Q: The target is small ribosomal subunit protein bS6 from Thermodesulfobacteriota: MRRYETIYILRPTMSENEITAVIENTNTILGTEGGQMISLDKWGVRTLAYEIKKETLGYYVYCDYACDPDNVIEMERRFRIDDSVMKYMTVKLEESIDEEGIVSARGEYEAAAIAAAKRAAEASDQEEDLDEDDTLDDDDVEND

The starting minibinder is: MSKEELEKLVDFMLEEMKERPGPVAEYFLAGGLLGVDPEEVKNNPELFEKAKEKMKEYLKKRQ

A model of the two together, with the target as the first chain:
Amino acid sequence: MRRYETIYILRPTMSENEITAVIENTNTILGTEGGQMISLDKWGVRTLAYEIKKETLGYYVYCDYACDPDNVIEMERRFRIDDSVMKYMTVKLEESIDEEGIVSARGEYEAAAIAAAKRAAEASDQEEDLDEDDTLDDDDVEND
Amino acid sequence: MSKEELEKLVDFMLEEMKERPGPVAEYFLAGGLLGVDPEEVKNNPELFEKAKEKMKEYLKKRQ
């Protein structure tokens, strides 16, 4: 399998159910024949970097995944005929990735999320004085 | 699109690129800075270098 990343941009006026349906269908196509999602982020409605079909906003979806190249071809074919997809772009990240590589890549995203949560918690704690652990004042918790 | 809204998109994409490999986001960012389709940037290294110069100017002004 090869590793790819894709950004696709949906019309900003789509309902959450419509957005979910496009995302789930896309994930099904990418998952064909053992394809695997590494990270999927819904960036939400953002300003477009340039005007597309007279829209200045779009719903951005980012995904990082491993699959057979044929899965990318089919996904992009469906995007080309789907009026709800205003723009997409795929870039190949790695010519070959195996299961260990996929696990490692997922771990990097997870570590980044943990680090971000830690920074947010530390910022909160600066004002709070320490403490919150009152309810977690149990003996075995290392206490934050 | 207002300049302020474009700056918000640029700042958002720069932050997201810290957490991931990011070449597709980089092309979208570059296209936004130049006002062109990201595919043109991907296919033309001279445009990508021009976008990098605009990014340096953008960051300099934000300091």

A: All structures and binding outcomes discussed here are computed predictions, not measurements.

Q: The starting design is the first reference. Binder K42 rests against target M89 and hydrogen-bonds to the backbone of T90. Does K42I improve predicted affinity?

A: No, it holds steady, and the reference stays. Isoleucine keeps the contact with target M89 but loses the hydrogen bond, which suggests that bond is dispensable.

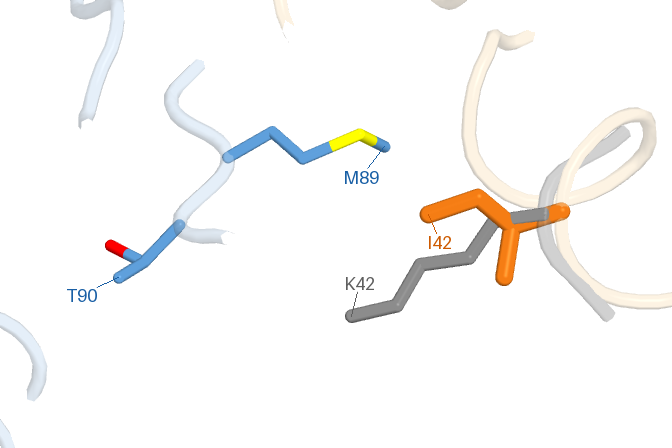
K42I beside target M89 and T90, with the old side chain gray, the new one orange and target residues blue. Here and below, any dashes link polar atoms that lie close in one sampled model; the description keeps to bonds found in a majority of the models.

Q: Binder E5 touches target T47, while F28, in helix 2, lies against target I7, I9, K87 and M89. How does E5D+F28R compare with the reference?

A: It is predicted to fall far short, with no reliable binding pose. A charge pushed into a mostly hydrophobic patch is a plausible cause, though the two substitutions are not separated.

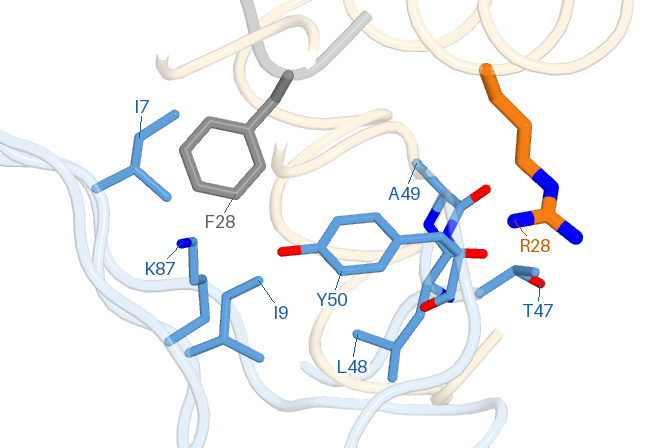
F28R overlaid on the earlier pose, near target I7, I9, Y50 and K87.

Q: Binder D37, in a loop, touches target Y50 and forms a salt bridge with K87. Its neighbor P38 meets target Y50 and M89. What is the net effect of D37Q+P38M?

A: A large loss in predicted binding, and the binder's placement becomes uncertain. Losing the negative charge, the rigid proline at the start of helix 3, or both could be responsible.

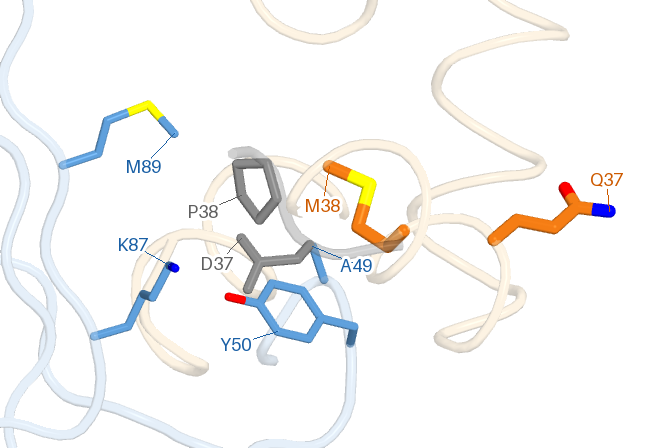
D37Q+P38M overlaid on the earlier pose, with target A49, Y50, K87 and M89.

Q: Does D37I alone, replacing that partner of target Y50 and K87, improve predicted affinity?

A: No, it drops sharply, and no convincing pose emerges. Isoleucine cannot pair with target K87, so the aspartate's charge probably matters, although it may also shape the loop.

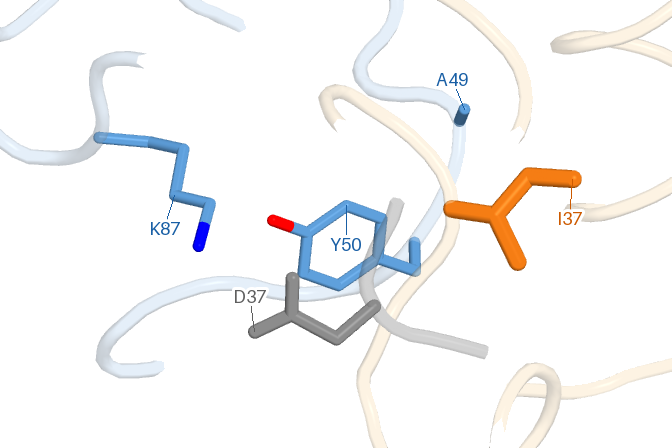
D37I overlaid on the earlier pose, with target A49, Y50 and K87.

Q: Binder E16 lies on target W43, near the like-charged D41, and binder P21 only grazes the target around Y62. How does E16A+P21H compare with the reference?

A: It matches closely in prediction and is not kept. A16 still touches target W43, and H21 hydrogen-bonds to target D41 and meets Y62. Binder R20 loses its own contact with that tyrosine, so gains and losses may cancel.

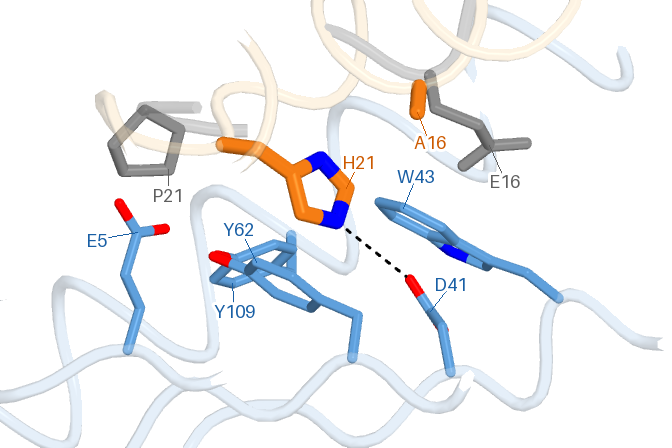
E16A+P21H with target D41, W43 and Y62, the old binder overlaid on the new pose.

Q: Binder G22, in a loop, brushes target E5, and binder D37 pairs with target K87. What is the net effect of G22A+D37I?

A: A large predicted loss, without a dependable pose. D37I does similar damage alone, so this says little about alanine at position 22.

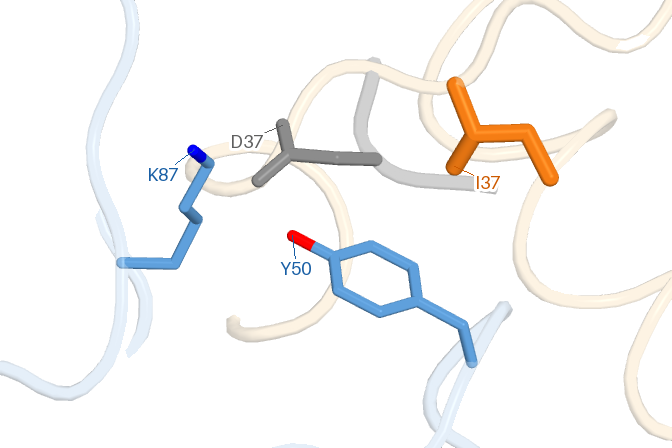
D37I overlaid on the earlier pose, beside target Y50 and K87.

Q: Binder M1 touches target T47 and A49. Does M1I improve predicted affinity?

A: No, it is about the same, so methionine stays. Isoleucine keeps only target T47, which suggests the A49 contact adds little here.

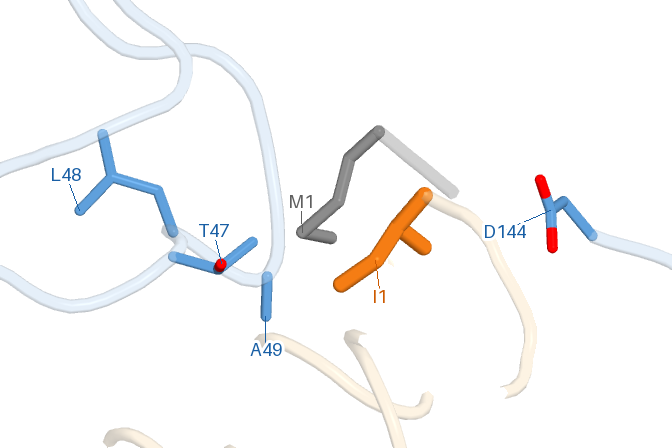
M1I near target T47, L48 and A49, the old binder overlaid on the new pose.

Q: In helix 2, P23 sits against target E5, V91 and L93, while A25 skims target I7 and W43. How does P23E+A25S compare with the reference?

A: It is predicted to fall well short and cannot be placed reliably. Glutamate may be repelled by target E5, and serine may weaken the helix, but neither substitution is isolated.

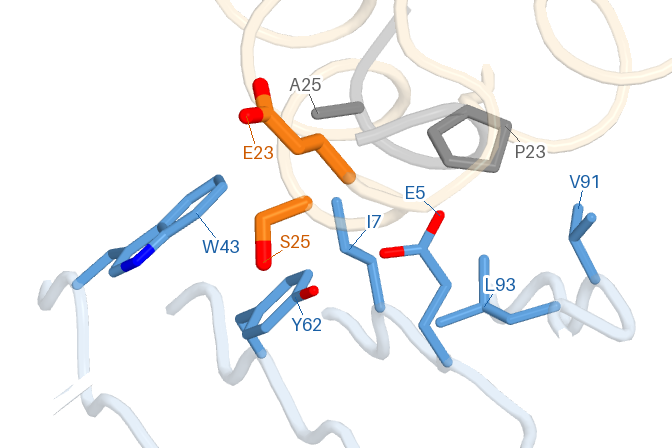
P23E+A25S overlaid on the earlier pose, with target E5, I7, W43, V91 and L93.

Q: Binder F12, in helix 1, leans on target W43 and R46. What is the net effect of F12Y?

A: A loss in predicted binding, with an uncertain pose. The added hydroxyl may be hard to accommodate, but there are no trustworthy contacts to show why.

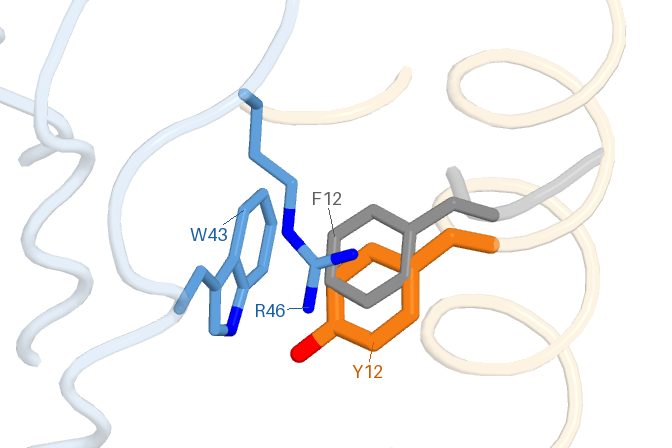
F12Y beside target W43 and R46.

Q: Binder G22 makes only glancing contact with target E5. Does G22S improve predicted affinity?

A: Yes, it improves greatly, and this variant becomes the reference. Serine hydrogen-bonds to target E5 and, being less flexible than glycine, may steady the loop before helix 2. Elsewhere, binder M1 gains target Y50 and T56, and binder L9 gains target Y60. Binder R20 gives up its salt bridge to target D41, and binder F28 its contact with target K87.

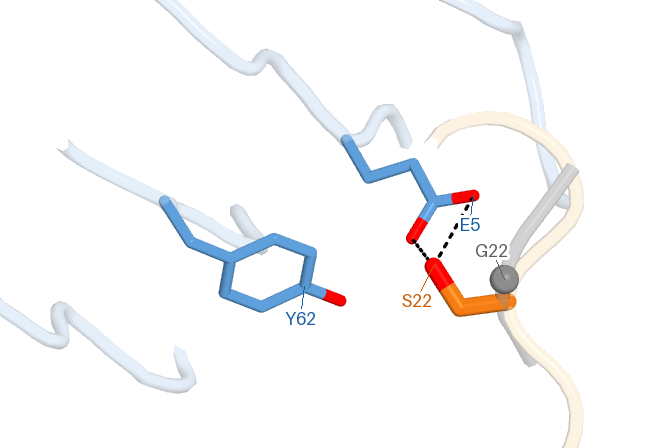
G22S beside target E5 and Y62.

Q: Binder M1 now touches target T47, L48, Y50 and T56, and binder E15 forms a salt bridge with target R119. How does M1K+E15K compare with the reference?

A: Its predicted affinity is far lower. K1 touches target L48 and A49 and hydrogen-bonds to the L48 backbone, but K15 finds no stable partner. Binder L9, K18 and E19 also lose contacts. Reversing a charge beside target R119 is a likely contributor, though M1K may share the blame.

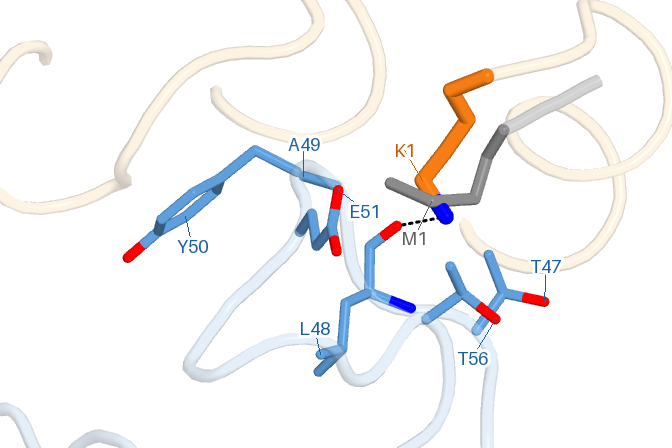
M1K among target T47, L48, A49, Y50 and T56.

Q: Binder R20, in the loop after helix 1, lies against target Y109 and hydrogen-bonds to it. What is the net effect of R20K?

A: A large predicted loss. Lysine still touches target Y109 but lacks the hydrogen bond, and binder L9 loses target A49 and Y60. In this design, arginine's longer reach may help keep helix 1 seated.

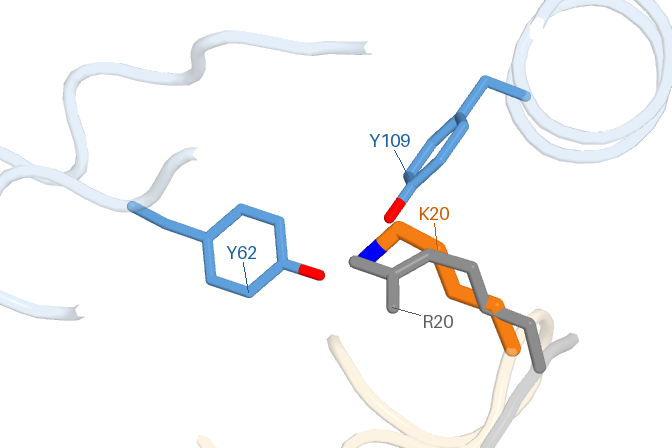
R20K beside target Y62 and Y109.

Q: Binder E19 touches target A112 and A115 and forms a salt bridge with R119. Binder V24 nestles among target E5, I7, Y62, M89 and V91. Does E19A+V24A improve predicted affinity?

A: No, it drops steeply. A19 loses the salt bridge and hardly reaches target A112. A24 keeps its backbone hydrogen bond to target E5 but loses Y62, M89 and V91. Either shortened side chain could account for the drop.

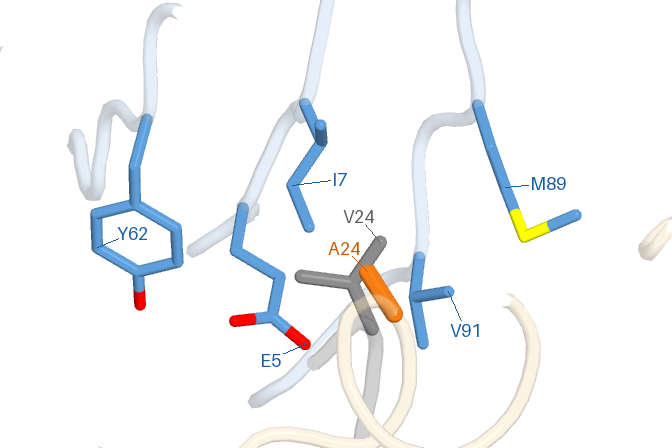
V24A among target E5, I7, Y62, M89 and V91.

Q: With binder M1 against target T47, L48, Y50 and T56, how does M1F compare with the reference?

A: It falls far short in prediction. The ring touches target L48, A49, Y50, E51 and T56, so its own contacts do not explain the result. Binder L9 again loses target Y60, hinting that helix 1 shifts.

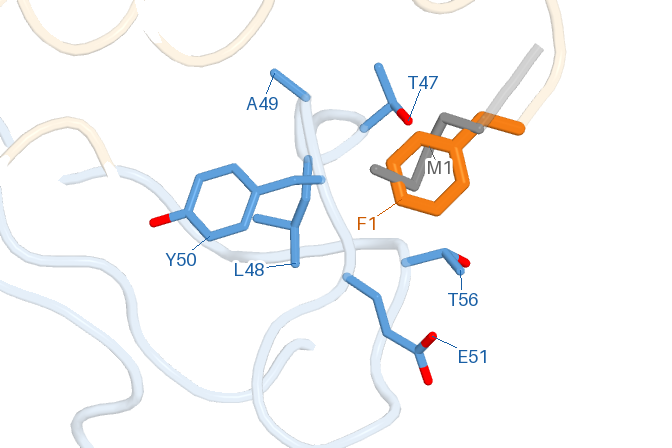
M1F among target L48, A49, Y50, E51 and T56.

Q: What is the net effect of F12M, replacing the ring that lies on target W43 and R46?

A: A large loss in modelled binding. Methionine reaches both residues, but binder M1 loses target L48, Y50 and T56. Since tyrosine also fares poorly, the site seems to prefer an aromatic ring with no polar tip.

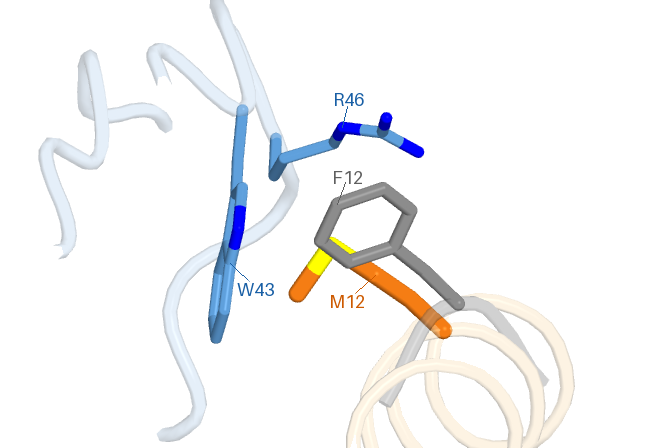
F12M beside target W43 and R46.

Q: Binder V24 contacts target E5, I7, Y62, M89 and V91, and binder K42 contacts target M89 and the T90 backbone. Does V24I+K42M improve predicted affinity?

A: Yes, it improves, and both substitutions join the reference. I24 keeps valine's contacts and adds target T6, while M42 holds target M89 without the hydrogen bond. Nearby, binder P38 gains a contact, and P23 and E39 each lose one. Fuller packing at position 24 is a reasonable explanation, given the neutral K42I, but neither new substitution appears alone.

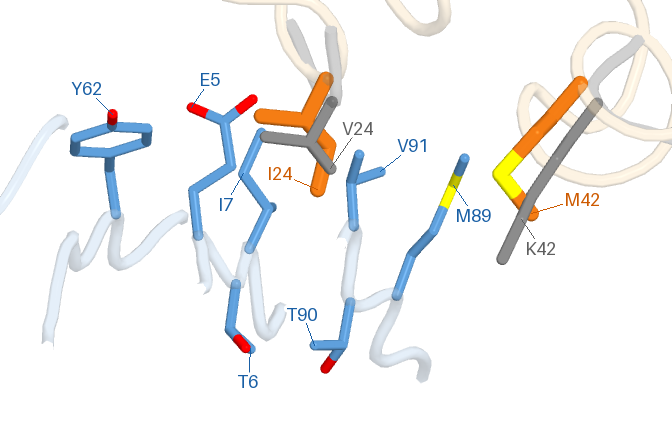
V24I+K42M with target E5, T6, I7, Y62, M89, T90 and V91.

Q: Binder M1 now touches target L48, A49, Y50 and T56, and binder R20 hydrogen-bonds to target Y62 and Y109. How does M1P+R20K compare with the reference?

A: It is predicted to match closely, so the reference stays. P1 touches target T47, Y50 and T56. K20 remains against target Y109 but loses both hydrogen bonds and nears the like-charged target R3. The contacts do not explain why lysine is tolerated now; the proline or the improved reference may compensate.

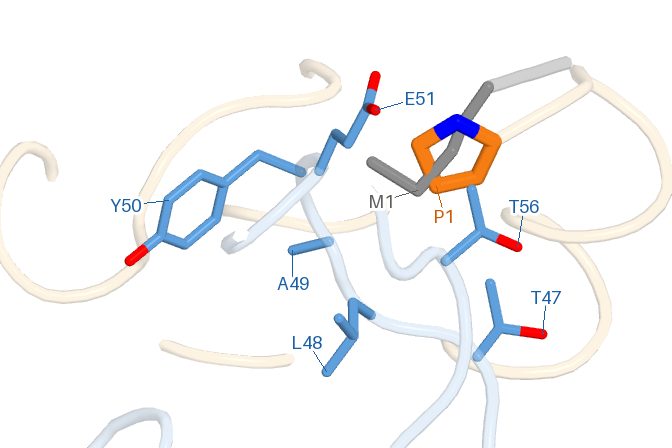
M1P near target T47, L48, A49, Y50 and T56.

Q: What is the net effect of M1P alone, replacing the same methionine contacts?

A: No net effect is predicted, and it is not kept. Proline again meets target T47, Y50 and T56, and binder E5 settles against target T47, apparently an even trade. This also implies that R20K costs little in this setting.

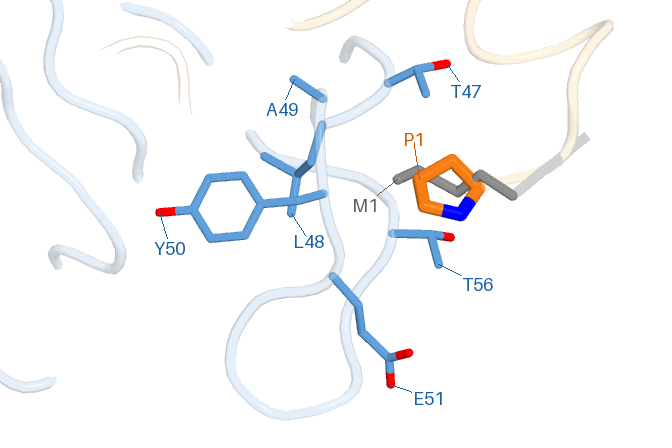
M1P beside target T47, Y50 and T56.

Q: Binder E16 still lies on target W43, close to the negative D41. Does E16K improve predicted affinity?

A: No, it is steady, and the reference stays. Lysine keeps target W43 and forms a salt bridge with D41, but binder E19 loses target A112 and its bridge to R119. One ion pair seems to be exchanged for another.

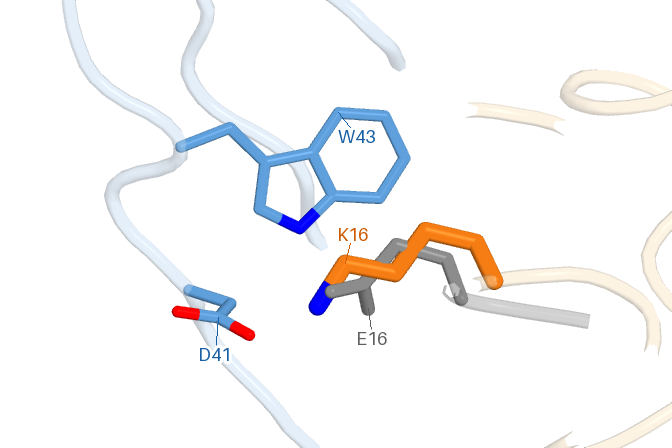
E16K beside target D41 and W43.

Q: Which design is best overall?

A: The one carrying G22S+V24I+K42M, predicted to bind far better than the start and with a confidently modelled interface: MSKEELEKLVDFMLEEMKERPSPIAEYFLAGGLLGVDPEEVMNNPELFEKAKEKMKEYLKKRQ

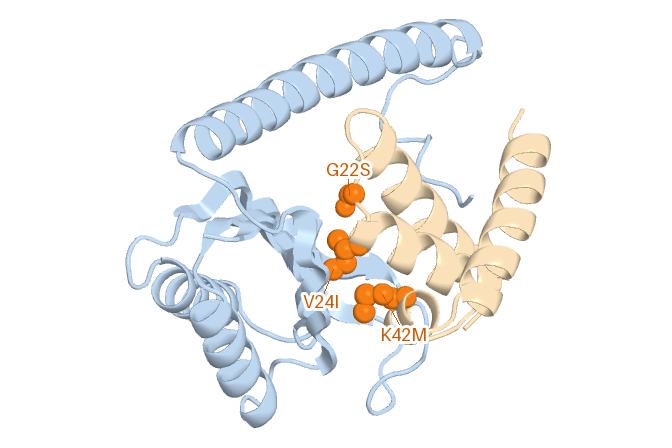
The final complex, with the target pale blue, the binder pale orange and the side chains that differ from the start as orange spheres.

Q: What does this target want from a binder?

A: The predictions favor a hydrophobic center, with binder I24 and F28 covering the target's strands around I7 and M89, and phenylalanine at binder position 12 against target W43 and R46.

Around that center they favor well-placed polar groups. The clearest are a small hydrogen-bonding serine at binder position 22 for target E5, and aspartate at 37 for target K87 and Y50. Binder E15 and E19 both pair with target R119 and look worth keeping, though the evidence comes from double substitutions. Arginine is the safer choice at binder position 20, while 16 and 42 are more forgiving.

The predictions disfavor tyrosine or methionine at binder position 12, isoleucine at 37 and phenylalanine at 1, where isoleucine and proline are tolerated. Less certainly, they argue against arginine at 28, glutamate at 23 and a smaller side chain at 24.